Designing a minibinder against methylglyoxal synthase

The binder covered a surface of bacterial methylglyoxal synthase made of two helices and the loops around them. Leucine, valine, proline and alanine side chains gave much of this patch a nonpolar character, with charged and hydroxyl-bearing residues scattered among them.

The target sequence was: MPLTIGMIAHDRKKPELAQWASDHAGLIMRHRIVATATTGSVLKQSMPDLEIRLVKSGPLGGDQQIGAMIAQGELDALFFFPDPLQAQPHDVDVKALLRLVLVYDIPAAFSPRTATALAQSGLLKG

The starting design, a helical minibinder of 75 residues, was: SDVLNEPGLSEAERKMVRVLREYMREGEMSEEKAERAFRKLRRFAPEIEGAGDLEAEIAIMEAVRLLRIEEAAAQ

Here is the predicted structure of the unmutated complex.
Amino acid sequence: MPLTIGMIAHDRKKPELAQWASDHAGLIMRHRIVATATTGSVLKQSMPDLEIRLVKSGPLGGDQQIGAMIAQGELDALFFFPDPLQAQPHDVDVKALLRLVLVYDIPAAFSPRTATALAQSGLLKG
Amino acid sequence: SDVLNEPGLSEAERKMVRVLREYMREGEMSEEKAERAFRKLRRFAPEIEGAGDLEAEIAIMEAVRLLRIEEAAAQ
Repeated sequence: MPLTIGMIAHDRKKPELAQWASDHAGLIMRHRIVATATTGSVLKQSMPDLEIRLVKSGPLGGDQQIGAMIAQGELDALFFFPDPLQAQPHDVDVKALLRLVLVYDIPAAFSPRTATALAQSGLLKG
Repeated sequence: SDVLNEPGLSEAERKMVRVLREYMREGEMSEEKAERAFRKLRRFAPEIEGAGDLEAEIAIMEAVRLLRIEEAAAQ
């Protein structure tokens, strides 16, 4: 059964997430992908055949929409590549998602290294 | 808990302990799990040296998620 997997990256990390997703297309294409609008656009450029459900962009509340899905049991895993060197308002959004991942104990990765470990783990087989 | 209270921890290591203690206080992590996480995190101290609070918290959570993945693979 396909899982529902969230994909979010901050602007400087979007190419890194897209490259990672392309390198792991066999896994990514088997699941339902939910992405913030601008992350989804970059993913679609890299993987034109990938079906993506879009939530709002980060500035318009997309991160909060993803967080709500975690809290409601509607998201099975999260790939979130944050950029900690950006402006301070992002700190609150990042910390909120990190805590929800921990509270609801969903599989998650915040960099390519952790994402590859997660992809190889068997946790995403459904 | 004794490793989390060691004298002589570096600035990076003290940041790690502070974040882990916050998670323990909120009930999100057991003391035993926090100690295991800290032992793995210590080797990442150069990556968070001089990092801001958010960058350090992200690195710490990444290590915690890596530990979670390793536990699942051992099952």

All structures and effects on binding were computed rather than measured, with each verdict resting on how a structure prediction model rated the interface.

The binder's third helix made most of the starting contacts, running from the target's Pro84 at one end to its Leu123 at the other. The binder's first helix and the following loop lay against the target's Arg99, Leu102 and Val103. Each variant was made from the best design so far, called the current lead, and compared with it. The starting design was the first lead.

The first variant changed the binder's Leu66 to Phe, and it scored below the current lead. Leu66, on the third helix, had rested against the target's Thr114. With phenylalanine, the binder could not be placed on the target with confidence, so no new contacts could be read. A rigid aromatic ring may have fitted poorly where leucine had sat.

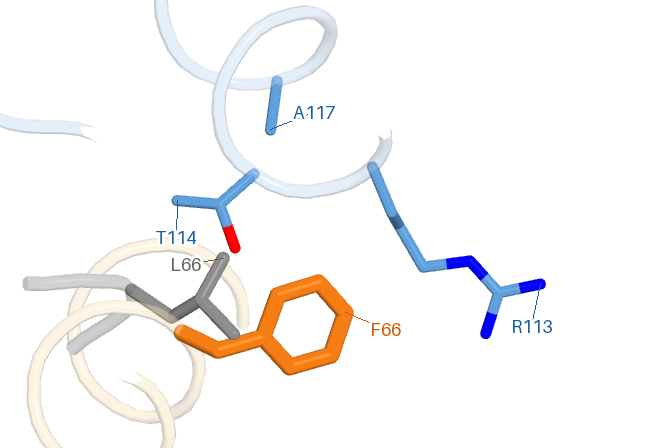
Binder Leu66 to Phe, with the old side chain in gray, the new one in orange and the target's Arg113, Thr114 and Ala117 in blue. Throughout, dashed lines are the polar contacts of just the one model drawn; some don't hold up in repeat predictions, and the text doesn't count them.

Changing the binder's Ile69 to Val gave a variant that underperformed in silico. Ile69, further along the same helix, had made nonpolar contact with the target's Ala117 and Leu118. Valine keeps the branched shape but is one carbon smaller, which may have loosened the packing in this design. The modelled complex was too uncertain to confirm that.

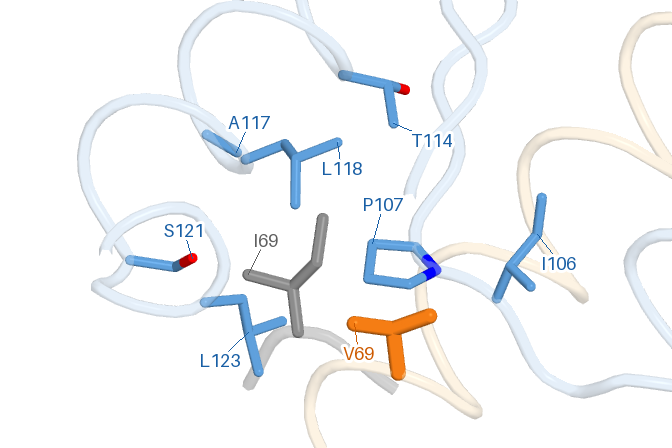
Binder Ile69 to Val, laid onto the earlier design's pose, near the target's Ala117, Leu118 and Ser121.

The next variant combined Glu47 to Asp with Ile58 to Met, and the pair was expected to hurt binding. The binder's Glu47, on its second helix, had only grazed the target's Arg113, whereas Ile58 had nestled among the target's Pro82, Pro84 and Val94. No reliable arrangement emerged afterwards. Either the shorter acid or the more flexible methionine could have been responsible.

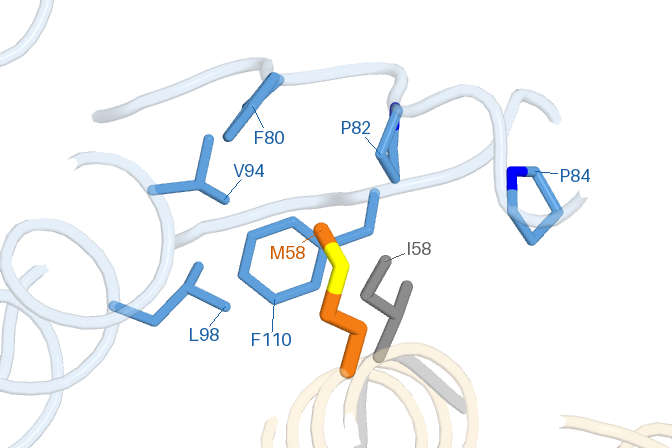
Binder Ile58 to Met, with target residues including Pro82, Pro84 and Val94.

With Leu66 changed to Asn, the binder scored below the current lead. Asparagine is close to leucine in size, but it offers a polar amide where a hydrocarbon had met the target's Thr114. Lost nonpolar contact was a plausible cause, although the variant's position on the target remained unresolved.

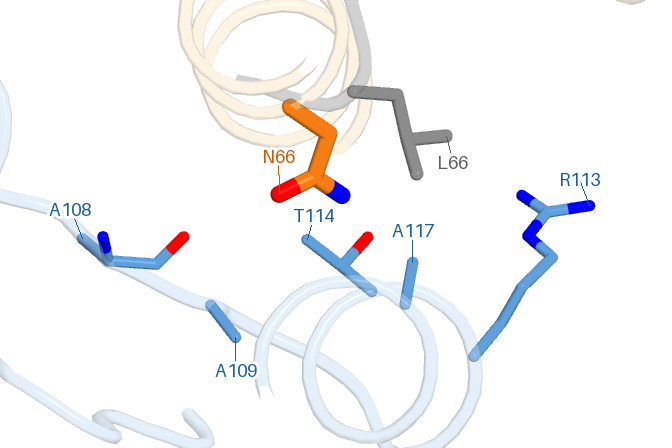
Binder Leu66 to Asn, superimposed on the earlier design's pose, beside the target's Arg113, Thr114 and Ala117.

Glu26 to Val and Arg68 to Lys, made together, underperformed in silico. Both binder residues had formed salt bridges, Glu26 from the first helix to the target's Arg99 and Arg68 from the third to the target's Asp105. Valine cannot pair with a charge, and lysine keeps the positive charge with fewer hydrogen-bonding options. Without a trustworthy structure or separate tests, the two effects could not be told apart.

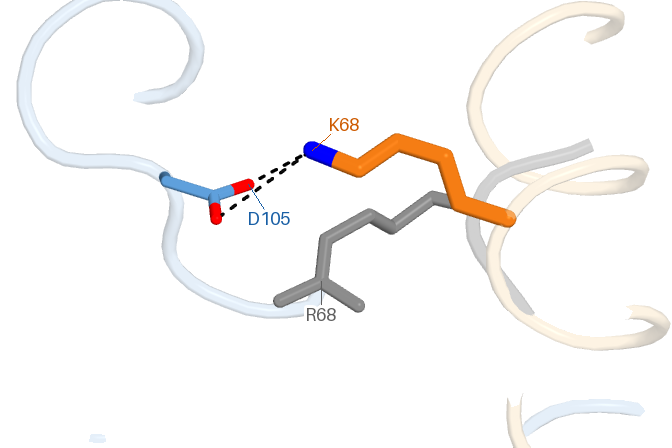
Binder Arg68 to Lys, next to the target's Asp105.

Shortening the binder's Ile58 to Val was expected to hurt. The isoleucine had lain against the target's Pro82, Pro84 and Val94, and a smaller side chain might have filled that nonpolar hollow less completely. The prediction did not settle on a placement that could test the idea.

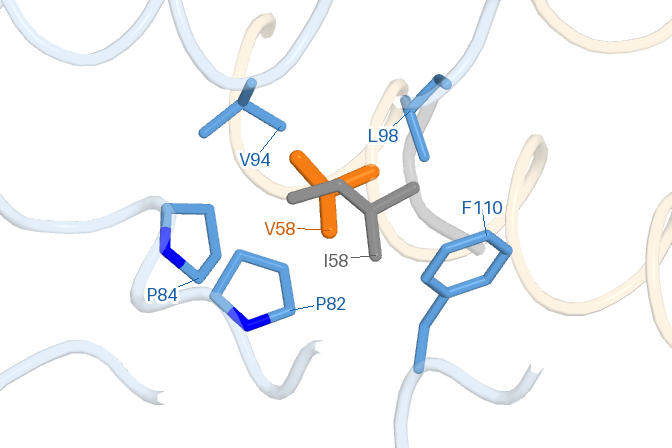
Binder Ile58 to Val, overlaid on the earlier design's pose, among the target's Pro82, Pro84 and Val94.

A variant carrying Glu28 to Tyr and Glu62 to Arg scored below the current lead. The binder's Glu28, in the loop after the first helix, had touched the target's Leu102 and Val103, while Glu62 on the third helix had hydrogen-bonded to the target's Ser111 and Thr114. An arginine side chain cannot accept hydrogen bonds as a carboxylate does, which made it a reasonable suspect. However, the new contacts were uncertain and neither change was isolated.

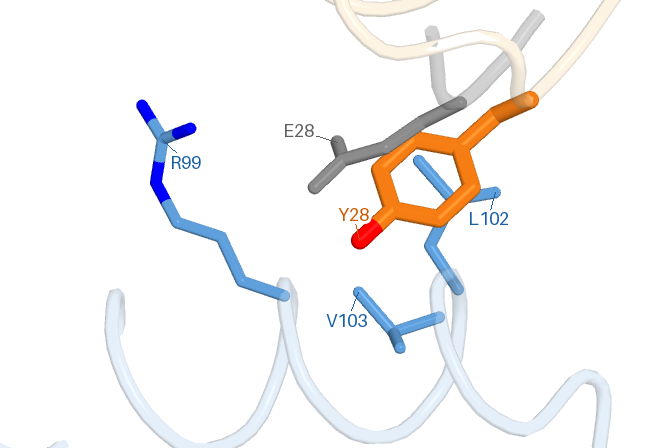
Binder Glu28 to Tyr, laid onto the earlier design's pose, with the target's Arg99, Leu102 and Val103.

Pairing Glu47 to Gly with Ile69 to Leu produced a binder that underperformed in silico. Glycine removed the side chain that had brushed the target's Arg113, and it tends to destabilize helices. Leucine moved the branch point of the side chain facing the target's Ala117 and Leu118. Either could have mattered, and the complex was too poorly defined to say more.

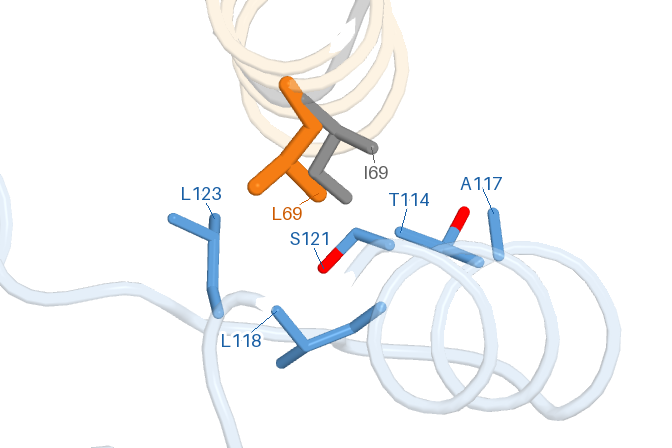
Binder Ile69 to Leu, near the target's Ala117, Leu118 and Leu123.

The binder's Leu66 to Ser was expected to hurt binding. Small, polar serine could hardly have replaced leucine's packing against the target's Thr114, and the results with phenylalanine and asparagine also fitted a preference for a medium-sized aliphatic residue. Yet this variant, like all those before it, lacked a dependable placement, so the starting interface may simply have been easy to upset.

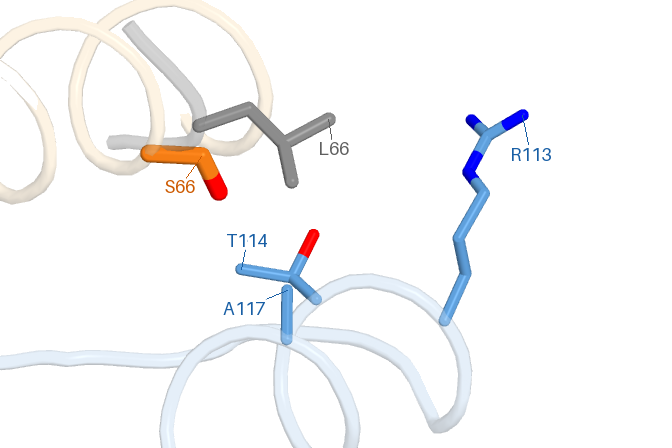
Binder Leu66 to Ser, superimposed on the earlier design's pose, with the target's Arg113, Thr114 and Ala117.

A variant combining Arg65 to Gln with Ile69 to Val scored far above the current lead. The binder's Arg65, in the third helix, had lain against the target's Val101, Ala108 and Phe110, formed a salt bridge with Asp105 and hydrogen-bonded to the backbone of Ile106. Gln65 gave up the salt bridge, hydrogen-bonded to the backbone of both Ile106 and Ala108 in that target loop, and rested on Pro107 and Ala108. The binder's Arg68 gained hydrogen bonds to the target backbone at Asp105 and Ile106, plus contact with Pro107. Val69 still met the target's Ala117 and Leu118 and now touched Ser121.

Because Ile69 to Val alone had underperformed, glutamine made the difference, at least with valine present. Whether valine contributed alongside it was not established. An amide can both donate and accept hydrogen bonds, which probably suited the exposed backbone, and its smaller size may have made room for Arg68. Both changes were carried forward in the new lead.

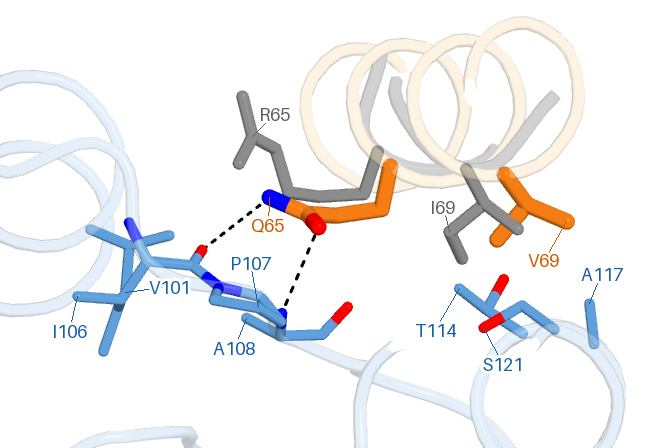
Binder Arg65 to Gln and Ile69 to Val, with target residues including Ile106, Pro107, Ala108, Ala117 and Ser121.

Changing the binder's Glu55 to Trp left the prediction about level, and the change was not kept. Near the start of the third helix, both side chains leaned on the target's Pro84. With tryptophan there, the binder's Leu54 and Ile58 lost their own contact with that proline, so the large ring seemed to trade one source of packing for another.

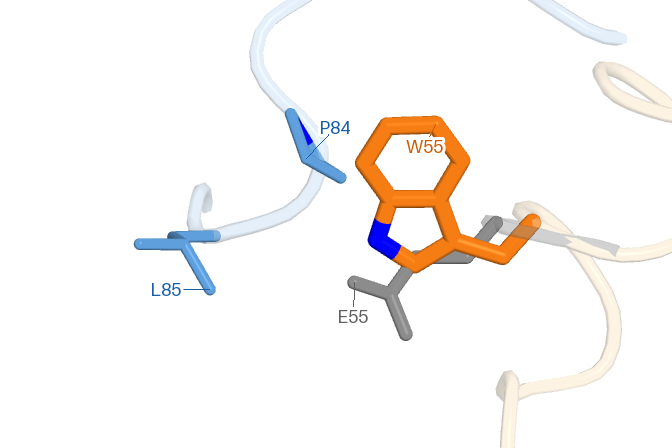
Binder Glu55 to Trp, beside the target's Pro84 and Leu85.

Val3 to Ile scored about the same as the current lead, which stayed in place. This position, in a loop at the binder's amino terminus, made no lasting contact with the target with either residue. An extra carbon there presumably had little to act on.

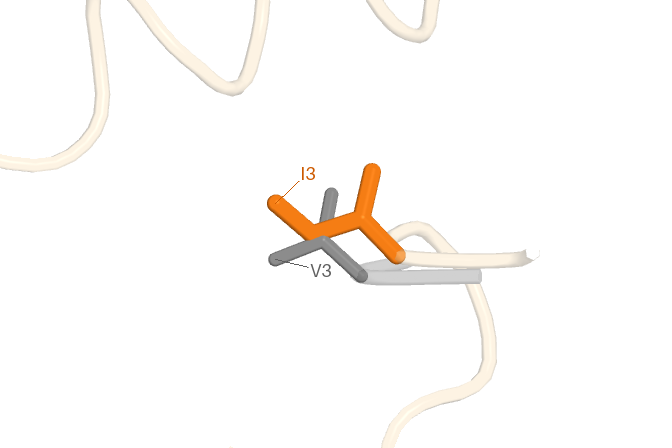
Binder Val3 to Ile, with no target residue close enough to be drawn.

Glu28 to Tyr, this time on its own, outperformed the current lead in silico. In that lead, the binder's Glu28 had formed a salt bridge with the target's Arg99 and touched Val103. Tyrosine lay against both target residues, and the binder's Glu22 picked up a salt bridge with Arg99. The likely benefit was that the ring covered the arginine's long side chain and the nearby valine while another acid took over the charge pairing. Tyr28 was carried forward with Gln65 and Val69.

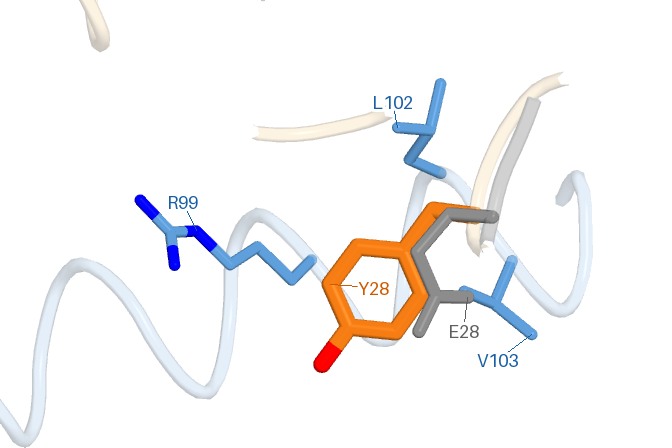
Binder Glu28 to Tyr, facing the target's Arg99, Leu102 and Val103.

When the binder's Val69 was changed to Glu, the variant scored far below the current lead. Glutamate still touched the target's Ala117 and Ser121, but exchanged packing against Leu118 for a hydrogen bond to its backbone. Elsewhere, the binder's Val64 reached the target's Leu102, while Glu47 lost the salt bridge it had by then formed with the target's Arg113, and Leu54 left the target's Pro84 and Asp91. Placing a charge against a largely nonpolar patch probably cost more than the hydrogen bond repaid.

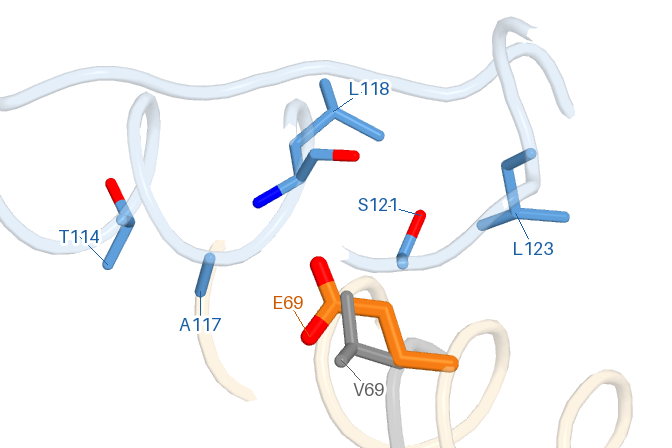
Binder Val69 to Glu, near the target's Ala117, Leu118 and Ser121.

Leu54 to Met together with Glu55 to Asn was expected to hurt. The binder's Met54 kept leucine's contacts with the target's Asp91, Val94 and Lys95 but not Pro84. Asn55 only skimmed that proline, and the binder's Ile58 lost it too. The binder's Phe44 gained contact with the target's Arg113, but Glu47 lost its salt bridge there, and Glu57 parted from the target's Leu98. A looser hold around Pro84 could explain the result, though neither change could be blamed alone.

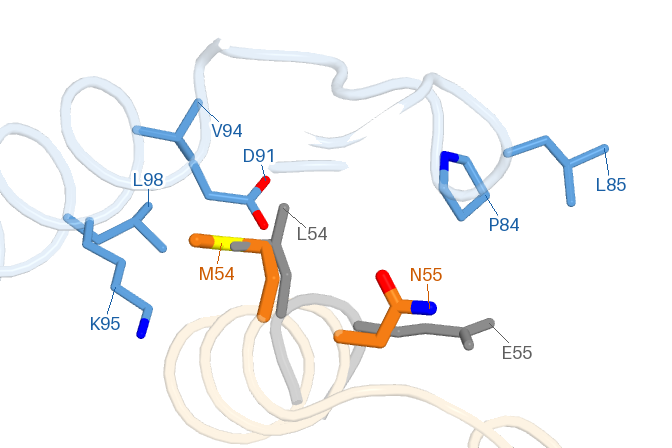
Binder Leu54 to Met and Glu55 to Asn, with target residues including Pro84, Asp91, Val94 and Lys95.

The binder with Tyr28 changed to Leu underperformed in silico. Leucine kept contact with the target's Arg99 and Val103 and added Leu102, so the local contacts did not explain the drop. More distant effects were mixed: the binder's Lys33 and Val64 engaged the target's Asp105 and Leu102, respectively, while its Glu47, Leu54 and Glu57 let go of the target's Arg113, Pro84 and Leu98. A flat ring may have suited this site better than either leucine or glutamate.

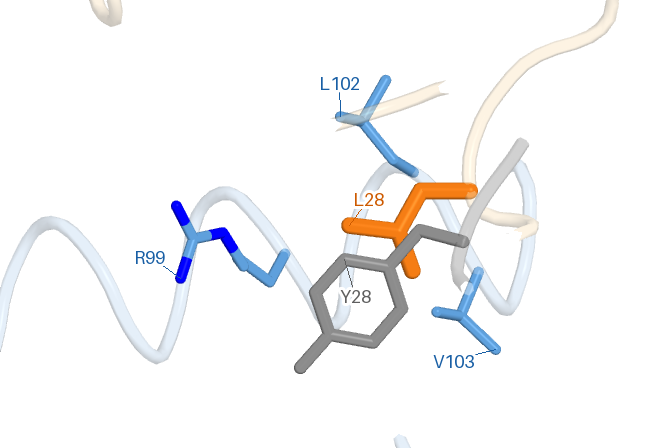
Binder Tyr28 to Leu, beside the target's Arg99, Leu102 and Val103.

Glu62 to Thr combined with Gln65 to Phe was expected to hurt greatly. The binder's Glu62 had hydrogen-bonded to the target's Ser111, Thr114 and the backbone of Phe110, whereas the shorter threonine scarcely reached Thr114. Phe65 lost glutamine's bonds to the target backbone at Ile106 and Ala108 and lay instead against the target's Thr114, Ala117 and Leu118. The binder's Glu47, Leu54 and Glu57 again lost contacts. Dismantling the hydrogen bonds to this target loop was the likely cause, with each change's share unknown.

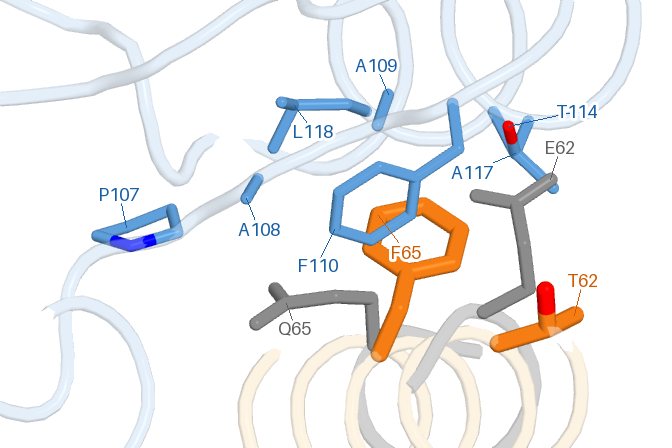
Binder Gln65 to Phe and Glu62 to Thr, with target residues including Ala108, Phe110, Thr114 and Leu118.

A variant with Glu47 to His and Arg68 to Lys scored below the current lead. The binder's His47 found no steady partner where glutamate had paired with the target's Arg113. Lys68 preserved most of arginine's interactions, including the salt bridge to the target's Asp105, but lost the hydrogen bond to the target backbone at Ile106. The binder's Tyr28 and Lys33 gained contacts, while its Tyr23, Leu54 and Glu57 lost some. Either missing polar interaction might have accounted for the decline.

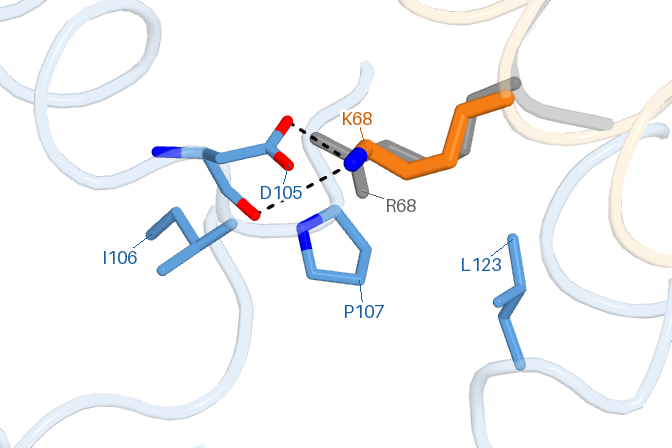
Binder Arg68 to Lys, with the target's Asp105, Ile106, Pro107 and Leu123.

The best design overall carried Glu28 to Tyr, Arg65 to Gln and Ile69 to Val. It far outperformed the starting design in silico, and its interface was predicted with confidence.

Its sequence was: SDVLNEPGLSEAERKMVRVLREYMREGYMSEEKAERAFRKLRRFAPEIEGAGDLEAEIAIMEAVQLLRVEEAAAQ

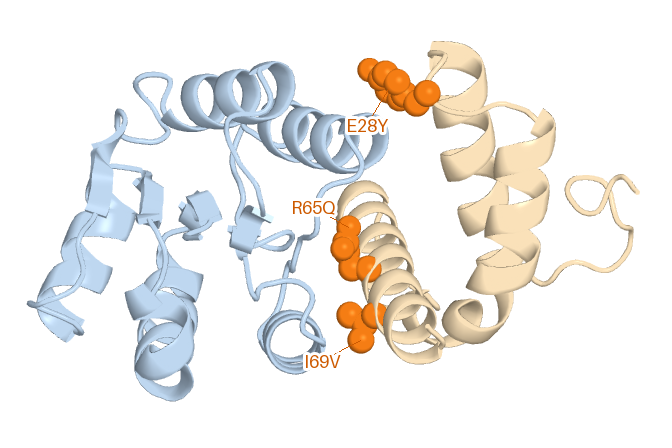
The whole final complex, with the target in pale blue, the binder in pale orange and the side chains that differ from the start as orange spheres.

For this target, the predictions favored a helix that offered hydrogen bonds to the target's loop from Asp105 to Ser111. The clearest preference was for a neutral amide at binder position 65, where glutamine met the exposed backbone. It was flanked by a long acid, Glu62, and by Arg68, which paired with the target's Asp105, although these two were only ever changed alongside other positions.

Around that polar center, the predictions favored aliphatic binder residues: Leu54 and Ile58 against the target's Pro84 and Val94, Leu66 against its Thr114, and Val69, in company with Gln65, against its Ala117 and Leu118. The binder's Met61 covered the target's Leu98, Val101, Leu102 and Phe110 but was never varied. Tyrosine was preferred at binder position 28, and the best model had acids within reach of the target's Lys95, Arg99 and Arg113. The predictions argued against an acid at binder position 69, a smaller side chain at 58, aromatic or polar replacements at 66, and combinations that stripped the hydrogen bonds from positions 62 and 65.